Nanobody variants against a HIT family protein from Geobacteraceae

The target, a HIT family protein: MLGFAKKCPFCSDEISHRILMEQGTVFAVEDLYPVTQGHLLVIPRRHTLDYFSMTDEERFDAQQMLLALREQIMRYDSTVQGFNIGVNCGPVAGQSILHAHIHLIPRREGIELFSRHFGYLGSSRS

The starting nanobody, numbered sequentially along its chain: EVQLLESGGGEVQPGGSLRLSCAASGFSVSDFPMSWYRQAPGKQREWVSTILRSGWPLYAESVKGRFTISRDNAKNTLYLQMSSLRAEDTAVYYCARIGPPGFSEDPDDLGSVWGQGTLVTVKP

The two are predicted to dock like this:
């Protein structure tokens, strides 16, 4: 009775329903709790703990996917002016799912009404 | 209730063009990411293109610059405009609705929904 029941959301059959883009050893999905509109995750198919445990091939494929996503997003949507790329490695750094995933967070300048919080204008606090 | 119906496939010469359509019912195409996949005879299914809820189009490298994904929200229809077609583009093309982020607890919402496919043949 020691089988695995849905321990990793990125390894389950359910993730196949959320894949937006695939290339080589990695795929992309939308973040469940986006920081901004269009916040994506780039995820290796293989169950591995974090960025440091990814293979060189996985890191290369992830880099290629990040470059392709940036190019294609900016080509279509001129309101996106920048991105955060980040990886939480380990629970103390905020990693809540123990399967490597790279955040790609598109950033835009806000209208002053929506940016009344002075930190939103150029802040990474979102 | 939720259905996807592809059309527009056919035979075409190399360098030709086709436009595939995917009529959706039971949901709005603007509420979900929508994708095209393809499967050639004897090959695994291959991701082709996705249009995000935001309208952002994403393409596989093999089709970028030749294919254009789009949607018409008023007609509730997804399109794939294919140009500069090559023999290796021969496949059955499938339209898919991609599930929302997170896990669904609705038993009737199984995530992805797929059409029956439309055959594209590019003559050698």
């Amino acid at each position: 009775m020691l089988g695995f029941a849905k321990k990793c959301p990125f390894c389950s059959d359910e993730i196949s329903h959320r894949i937006l883009m695939e290339q080589g050893t990695v795929f992309a999905v939308e973040d469940l709790y986006p920081v901004t509109q269009g916040h994506l995750l780039v995820i290796p198919r293989r169950h591995t703990l974090d960025y440091f445990s990814m293979t060189d091939e996985e890191r290369f494929d992830a880099q290629q996917m990040l470059l392709a996503l940036r190019e294609q997003i900016m080509r279509y949507d001129s309101t996106v002016q920048g991105f955060n790329i980040g990886v939480n490695c380990g629970p103390v750094a905020g990693q809540s799912i123990l399967h490597a995933h790279i955040h790609l967070i598109p950033r835009r300048e806000g209208i002053e009404l929506f940016s009344r919080h002075f930190g939103y204008l150029g802040s990474s606090r979102s | 209730e939720v259905q996807l119906l592809e059309s527009g496939g056919g035979e075409v010469q190399p360098g030709g063009s086709l436009r595939l359509s995917c009529a959706a019912s039971g949901f709005s195409v603007s509420d979900f990411p929508m994708s095209w996949y393809r499967q050639a005879p004897g090959k695994q299914r291959e991701w082709v293109s996705t249009i995000l809820r935001s309208g952002w189009p994403l393409y596989a490298e093999s089709v970028k610059g030749r294919f254009t994904i789009s949607r018409d929200n008023a007609k509730n229809t997804l399109y794939l405009q294919m140009s500069s077609l090559r023999a290796e583009d021969t496949a059955v093309y499938y339209c898919a609705r991609i599930g929302p982020p997170g896990f669904s607890e609705d038993p009737d919402d199984l995530g992805s929904v797929w059409g029956q496919g439309t055959l594209v043949t590019v003559k050698p």

Every structure here, and every gain, loss or lack of change in binding, was estimated by computation rather than measured.

1. The first design, Ser54→Gln in the binder's CDR2, was predicted to strengthen binding. Serine had only grazed Gln37, in a loop of the target, while the longer glutamine brushed both Gln37 and Gly38. The extra reach of a polar side chain may have suited this loop, although such faint contacts did not fully explain the gain. The mutation was carried forward, and this design became the running best.

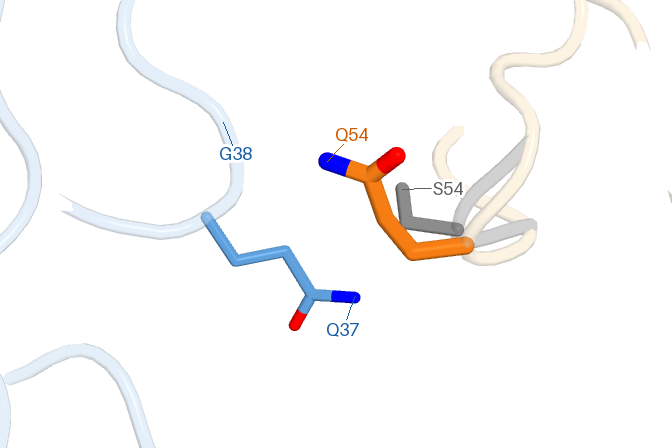
Ser54→Gln beside target Gln37 and Gly38, with the old side chain in gray, the new one in orange and the target's residues in blue. Each close-up shows one of several predicted models, with close polar atoms joined by dashes; the text follows the consensus of the predictions, so the two can differ.

2. With Phe103→Gly in CDR3, binding was expected to be better. The phenylalanine had rested against target Pro9 in the starting design, but in the running best it had no stable partner on the target. Glycine made glancing contact with target Arg18. Removing a bulky, underused ring, or adding backbone freedom, may have let the loop settle more comfortably. Gly103 joined Gln54 in the running best.

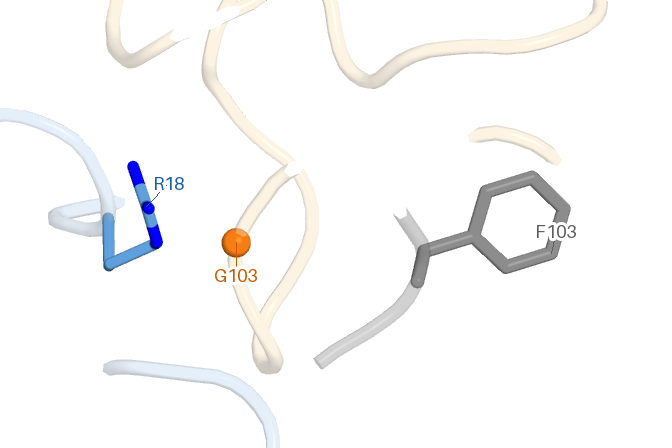
Phe103→Gly near target Arg18, with the old binder laid onto the new pose.

3. The Leu52→Ile variant, in CDR2, lost predicted affinity. Both side chains lay against Leu20, on a strand of the target. Elsewhere, binder Gln54 gained closer contact with target Gln37, but the backbone hydrogen bond from binder Tyr59 to target Gln72 disappeared. Isoleucine branches nearer the backbone than leucine, so a change of shape may have shifted CDR2 even though size and hydrophobicity were preserved. Leu52 stayed.

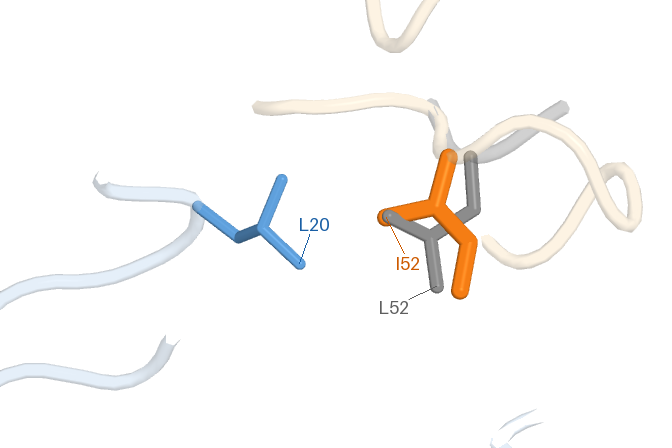
Leu52→Ile beside target Leu20.

4. Pro57→Thr, also in CDR2, was predicted to weaken binding greatly. Proline had nestled against Tyr76, in a target helix, whereas threonine only skimmed Tyr76 and nearby Gln72. A proline ring offers a nonpolar surface to an aromatic side chain and also restrains its own backbone. The more polar, more flexible threonine probably gave up both advantages, and the mutation was dropped.

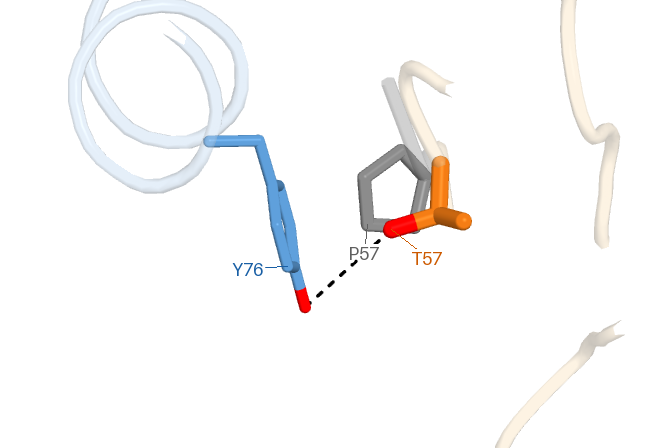
Pro57→Thr beside target Tyr76.

5. When Pro101→Phe was made in CDR3, modelled binding was far poorer. Proline had sat against Glu30, on a target strand, but phenylalanine found no lasting contact. Binder Ser112 also lost its backbone hydrogen bond to target His17. That more distant loss suggested that the large, rigid ring could not be accommodated without disturbing other parts of CDR3. The running best kept Pro101.

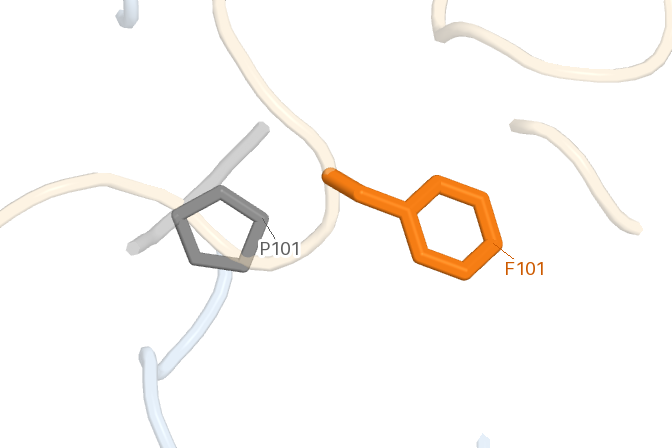
Pro101→Phe, with the old binder laid onto the new pose and no target residue close enough to be drawn.

6. The Leu52→Tyr variant suffered a large loss of predicted affinity. Leucine had made a hydrophobic contact with target Leu20, but with tyrosine the binder could not be placed reliably, so no new contacts could be assigned. One plausible reading was that a long aromatic side chain with a polar tip did not fit a space suited to leucine. The mutation was discarded.

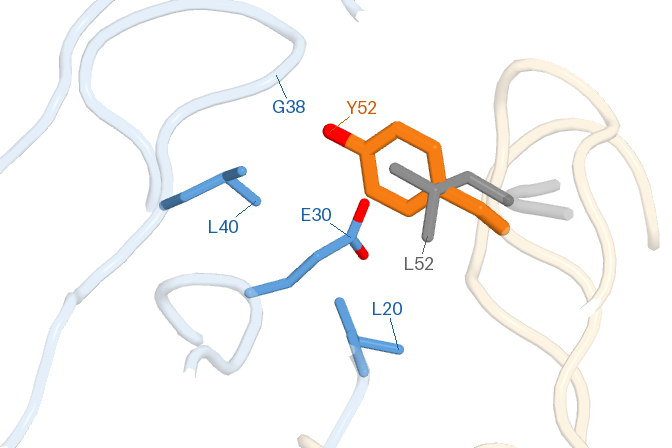
Leu52→Tyr with target Leu20, Glu30, Gly38 and Leu40.

7. Pro101→Ala was predicted to leave binding about the same. Alanine lay against target Glu30, just as proline had. A methyl group was thus enough to preserve the contact, which suggested that neither the full proline ring nor its hold on the backbone was essential at this point in CDR3. With no clear gain, the running best stood.

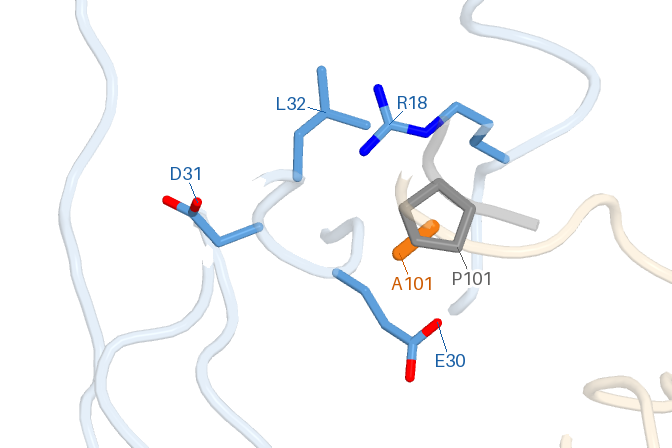
Pro101→Ala with target Arg18, Glu30, Asp31 and Leu32.

8. With Pro57→Asp, binding was expected to be much poorer. The proline had leaned on target Tyr76, and the aspartate design gave no trustworthy bound arrangement to compare with it. A short, negatively charged side chain is costly to remove from water and makes a poor partner for the face of an aromatic ring, which may have contributed. Pro57 was retained.

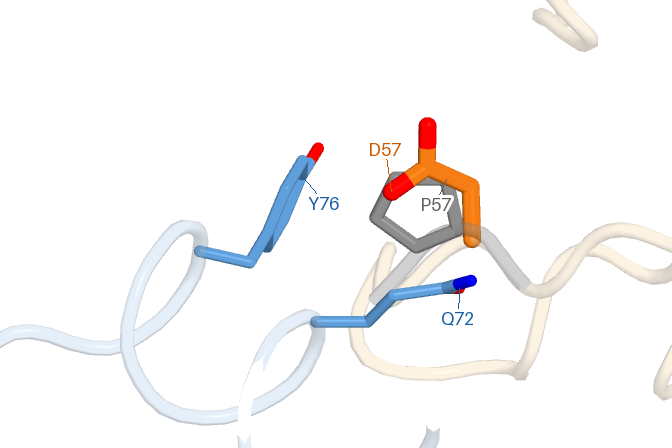
Pro57→Asp with target Gln72 and Tyr76.

9. The Gly111→Tyr variant, in CDR3, gained predicted affinity. Glycine, having no side chain, had only brushed His17 and Arg18 in a helix of the target. Tyrosine settled against His17, which the neighbouring binder residue Ser112 already engaged. Its ring probably supplied a broad surface for the histidine, extending an existing patch of contact. Tyr111 was carried forward with Gln54 and Gly103.

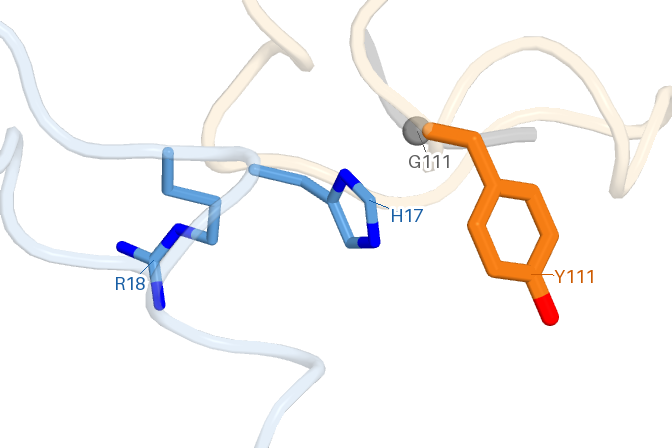
Gly111→Tyr beside target His17 and Arg18.

10. Pro101→Ser left computed binding essentially unchanged. In the running best, proline touched target Glu30 and Leu32. Serine held no steady contact, but the adjacent binder residue Pro100 came to rest against target Arg18. Either that new contact made up for the loss, or the contacts of position 101 had contributed little to begin with. The mutation was not adopted.

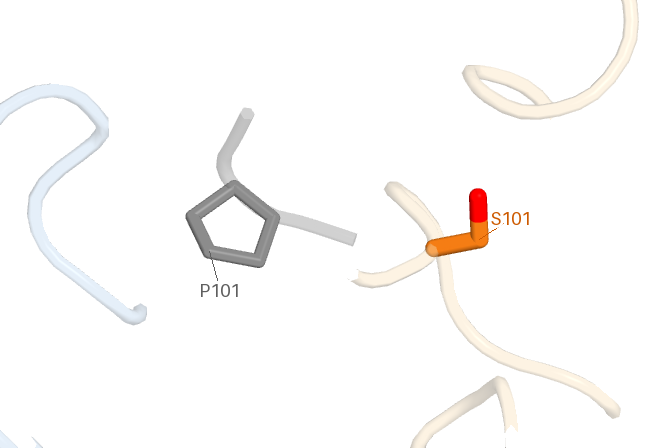
Pro101→Ser, with the old binder superimposed on the new pose and no target residue near enough to be drawn.

11. When Gly55→Asn was made in CDR2, predicted binding was comparable. Glycine had formed a backbone hydrogen bond to target Tyr76, which asparagine merely grazed. At target Gln72, binder Leu58 gained a contact while binder Tyr59 lost its backbone hydrogen bond. Asparagine can adopt some of the turn conformations typical of glycine, and this, with the new packing, may have offset the lost bonds. Gly55 remained in the running best.

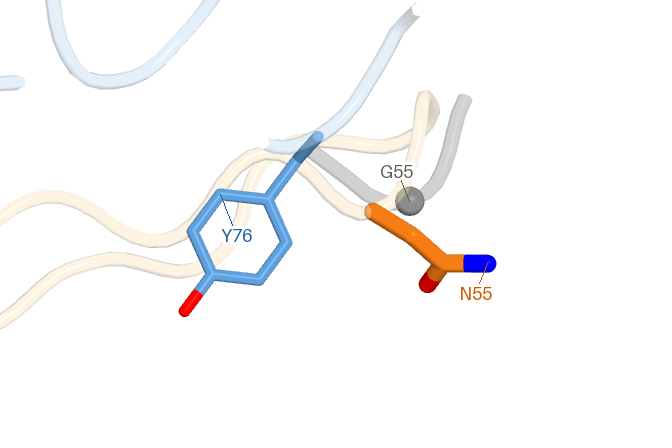
Gly55→Asn beside target Tyr76.

12. The Tyr59→Lys variant, in CDR2, roughly kept the predicted affinity of the running best. Both residues hydrogen-bonded to target Gln72 through the backbone, which probably explained why so different a side chain was tolerated. Binder Lys64 now lay close to target Arg75, bringing positive charges together, but without an evident net cost. The running best kept Tyr59.

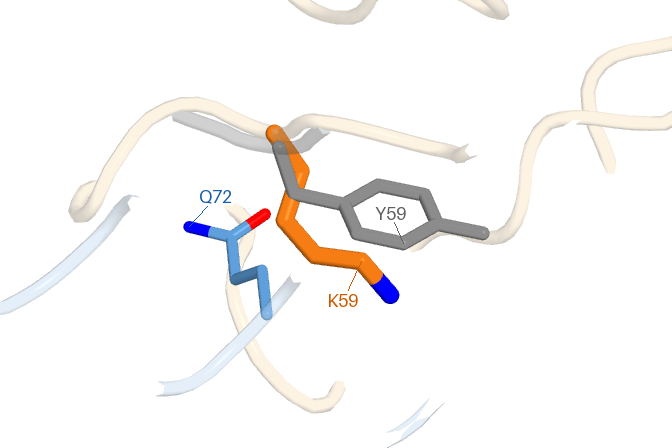
Tyr59→Lys beside target Gln72.

13. Gly55→Tyr was predicted to weaken binding. The backbone hydrogen bond to target Tyr76 vanished, and the new ring found no consistent partner. Asparagine had also given up that bond with little effect, so its loss alone was an unlikely explanation. More plausibly, a bulky aromatic residue suited this part of CDR2 poorly and offered nothing in return. The mutation was set aside.

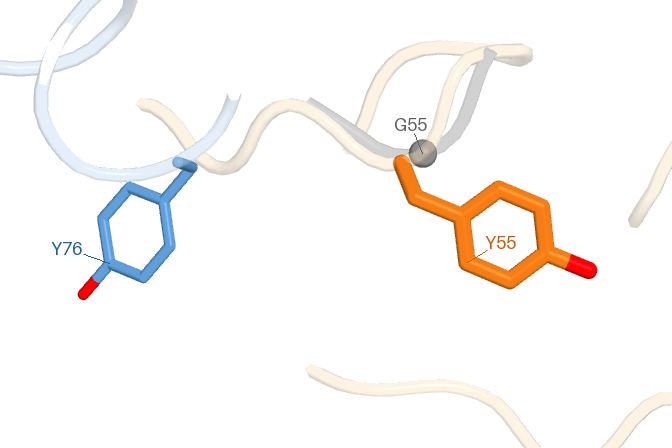
Gly55→Tyr with target Tyr76.

14. With Pro101→Ile, binding was expected to be comparable. Isoleucine kept proline's contacts with target Glu30 and Leu32 and also reached Arg18 and Asp31. The wider footprint brought no clear benefit, perhaps because a hydrocarbon side chain gains little from a largely charged surface. Together with alanine and serine, it suggested that contact here mattered little, provided the residue fitted. Pro101 stayed.

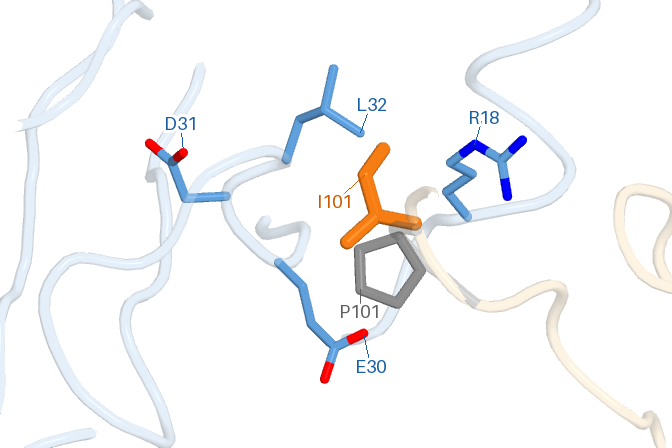
Pro101→Ile with target Arg18, Glu30, Asp31 and Leu32.

15. The Pro57→Thr variant, now made on the running best that carried Tyr111, lost predicted affinity. As in design 4, proline's snug contact with target Tyr76 gave way to light touches on Gln72 and Tyr76. The loss was clear, though less severe than before. Its recurrence in another background supported a local preference for proline, and the mutation was again dropped.

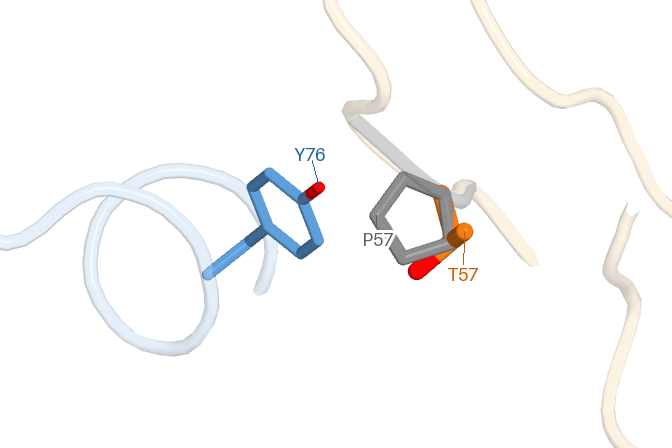
Pro57→Thr shown with target Tyr76.

16. Thr50→Ile, in CDR2, was predicted to weaken binding. Threonine had both pressed against target Leu20 and hydrogen-bonded to its backbone. Isoleucine preserved the packing but had no hydroxyl to make the bond, and a new contact between binder Leu58 and target Gln72 did not compensate. The likely cost was a polar backbone group on the target strand deprived of a partner. Thr50 was kept.

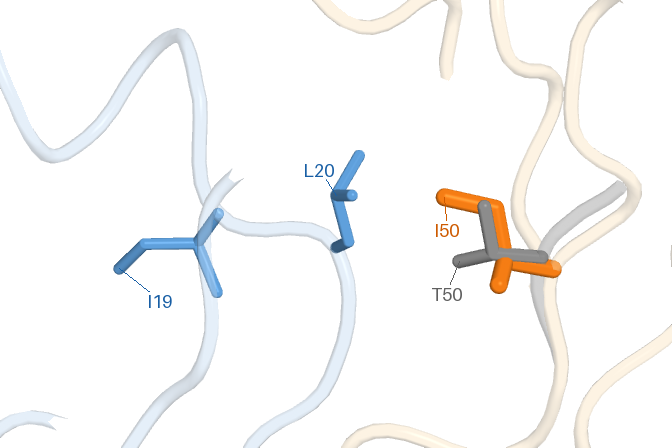
Thr50→Ile beside target Ile19 and Leu20.

The best design overall was design 9, which combined Ser54→Gln, Phe103→Gly and Gly111→Tyr. It was predicted to bind far better than the starting nanobody, and its interface was modelled with confidence.

Its sequence: EVQLLESGGGEVQPGGSLRLSCAASGFSVSDFPMSWYRQAPGKQREWVSTILRQGWPLYAESVKGRFTISRDNAKNTLYLQMSSLRAEDTAVYYCARIGPPGGSEDPDDLYSVWGQGTLVTVKP

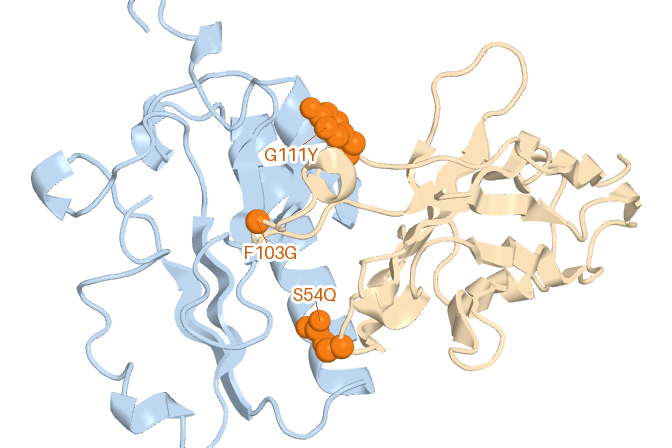
The whole final complex, with the target in pale blue, the binder in pale orange and the side chains that differ from the start as orange spheres.

The predictions favored a binder that met the target strand at Leu20, Met21 and Glu22 with both close nonpolar packing and hydrogen bonds. Binder position 50 did better with threonine's hydroxyl, and position 52 with leucine's particular shape. Binder Pro33, Tyr37, Trp47 and Leu58 completed this patch, although they were never varied.

Along the target helix bearing Tyr76, the predictions favored proline at binder position 57 and glycine or asparagine at 55, while position 59 bonded through its backbone and accepted tyrosine or lysine. Glutamine was preferred to serine at 54, beside the target's Gln37 loop. The broad aromatic contact of binder Trp56 and the salt bridges from binder Arg53 and Lys64 to target Glu30 and Glu71, respectively, were also present but untested.

In CDR3, the favored arrangement surrounded target His17 with a tyrosine ring at binder position 111 and hydrogen bonds from Gly99 and Ser112. Position 101 accepted proline, alanine, serine or isoleucine, and glycine was preferred to phenylalanine at 103. The predictions argued against aromatic bulk at binder positions 52, 55 and 101, isoleucine at 50 or 52, and polar or charged replacements for Pro57.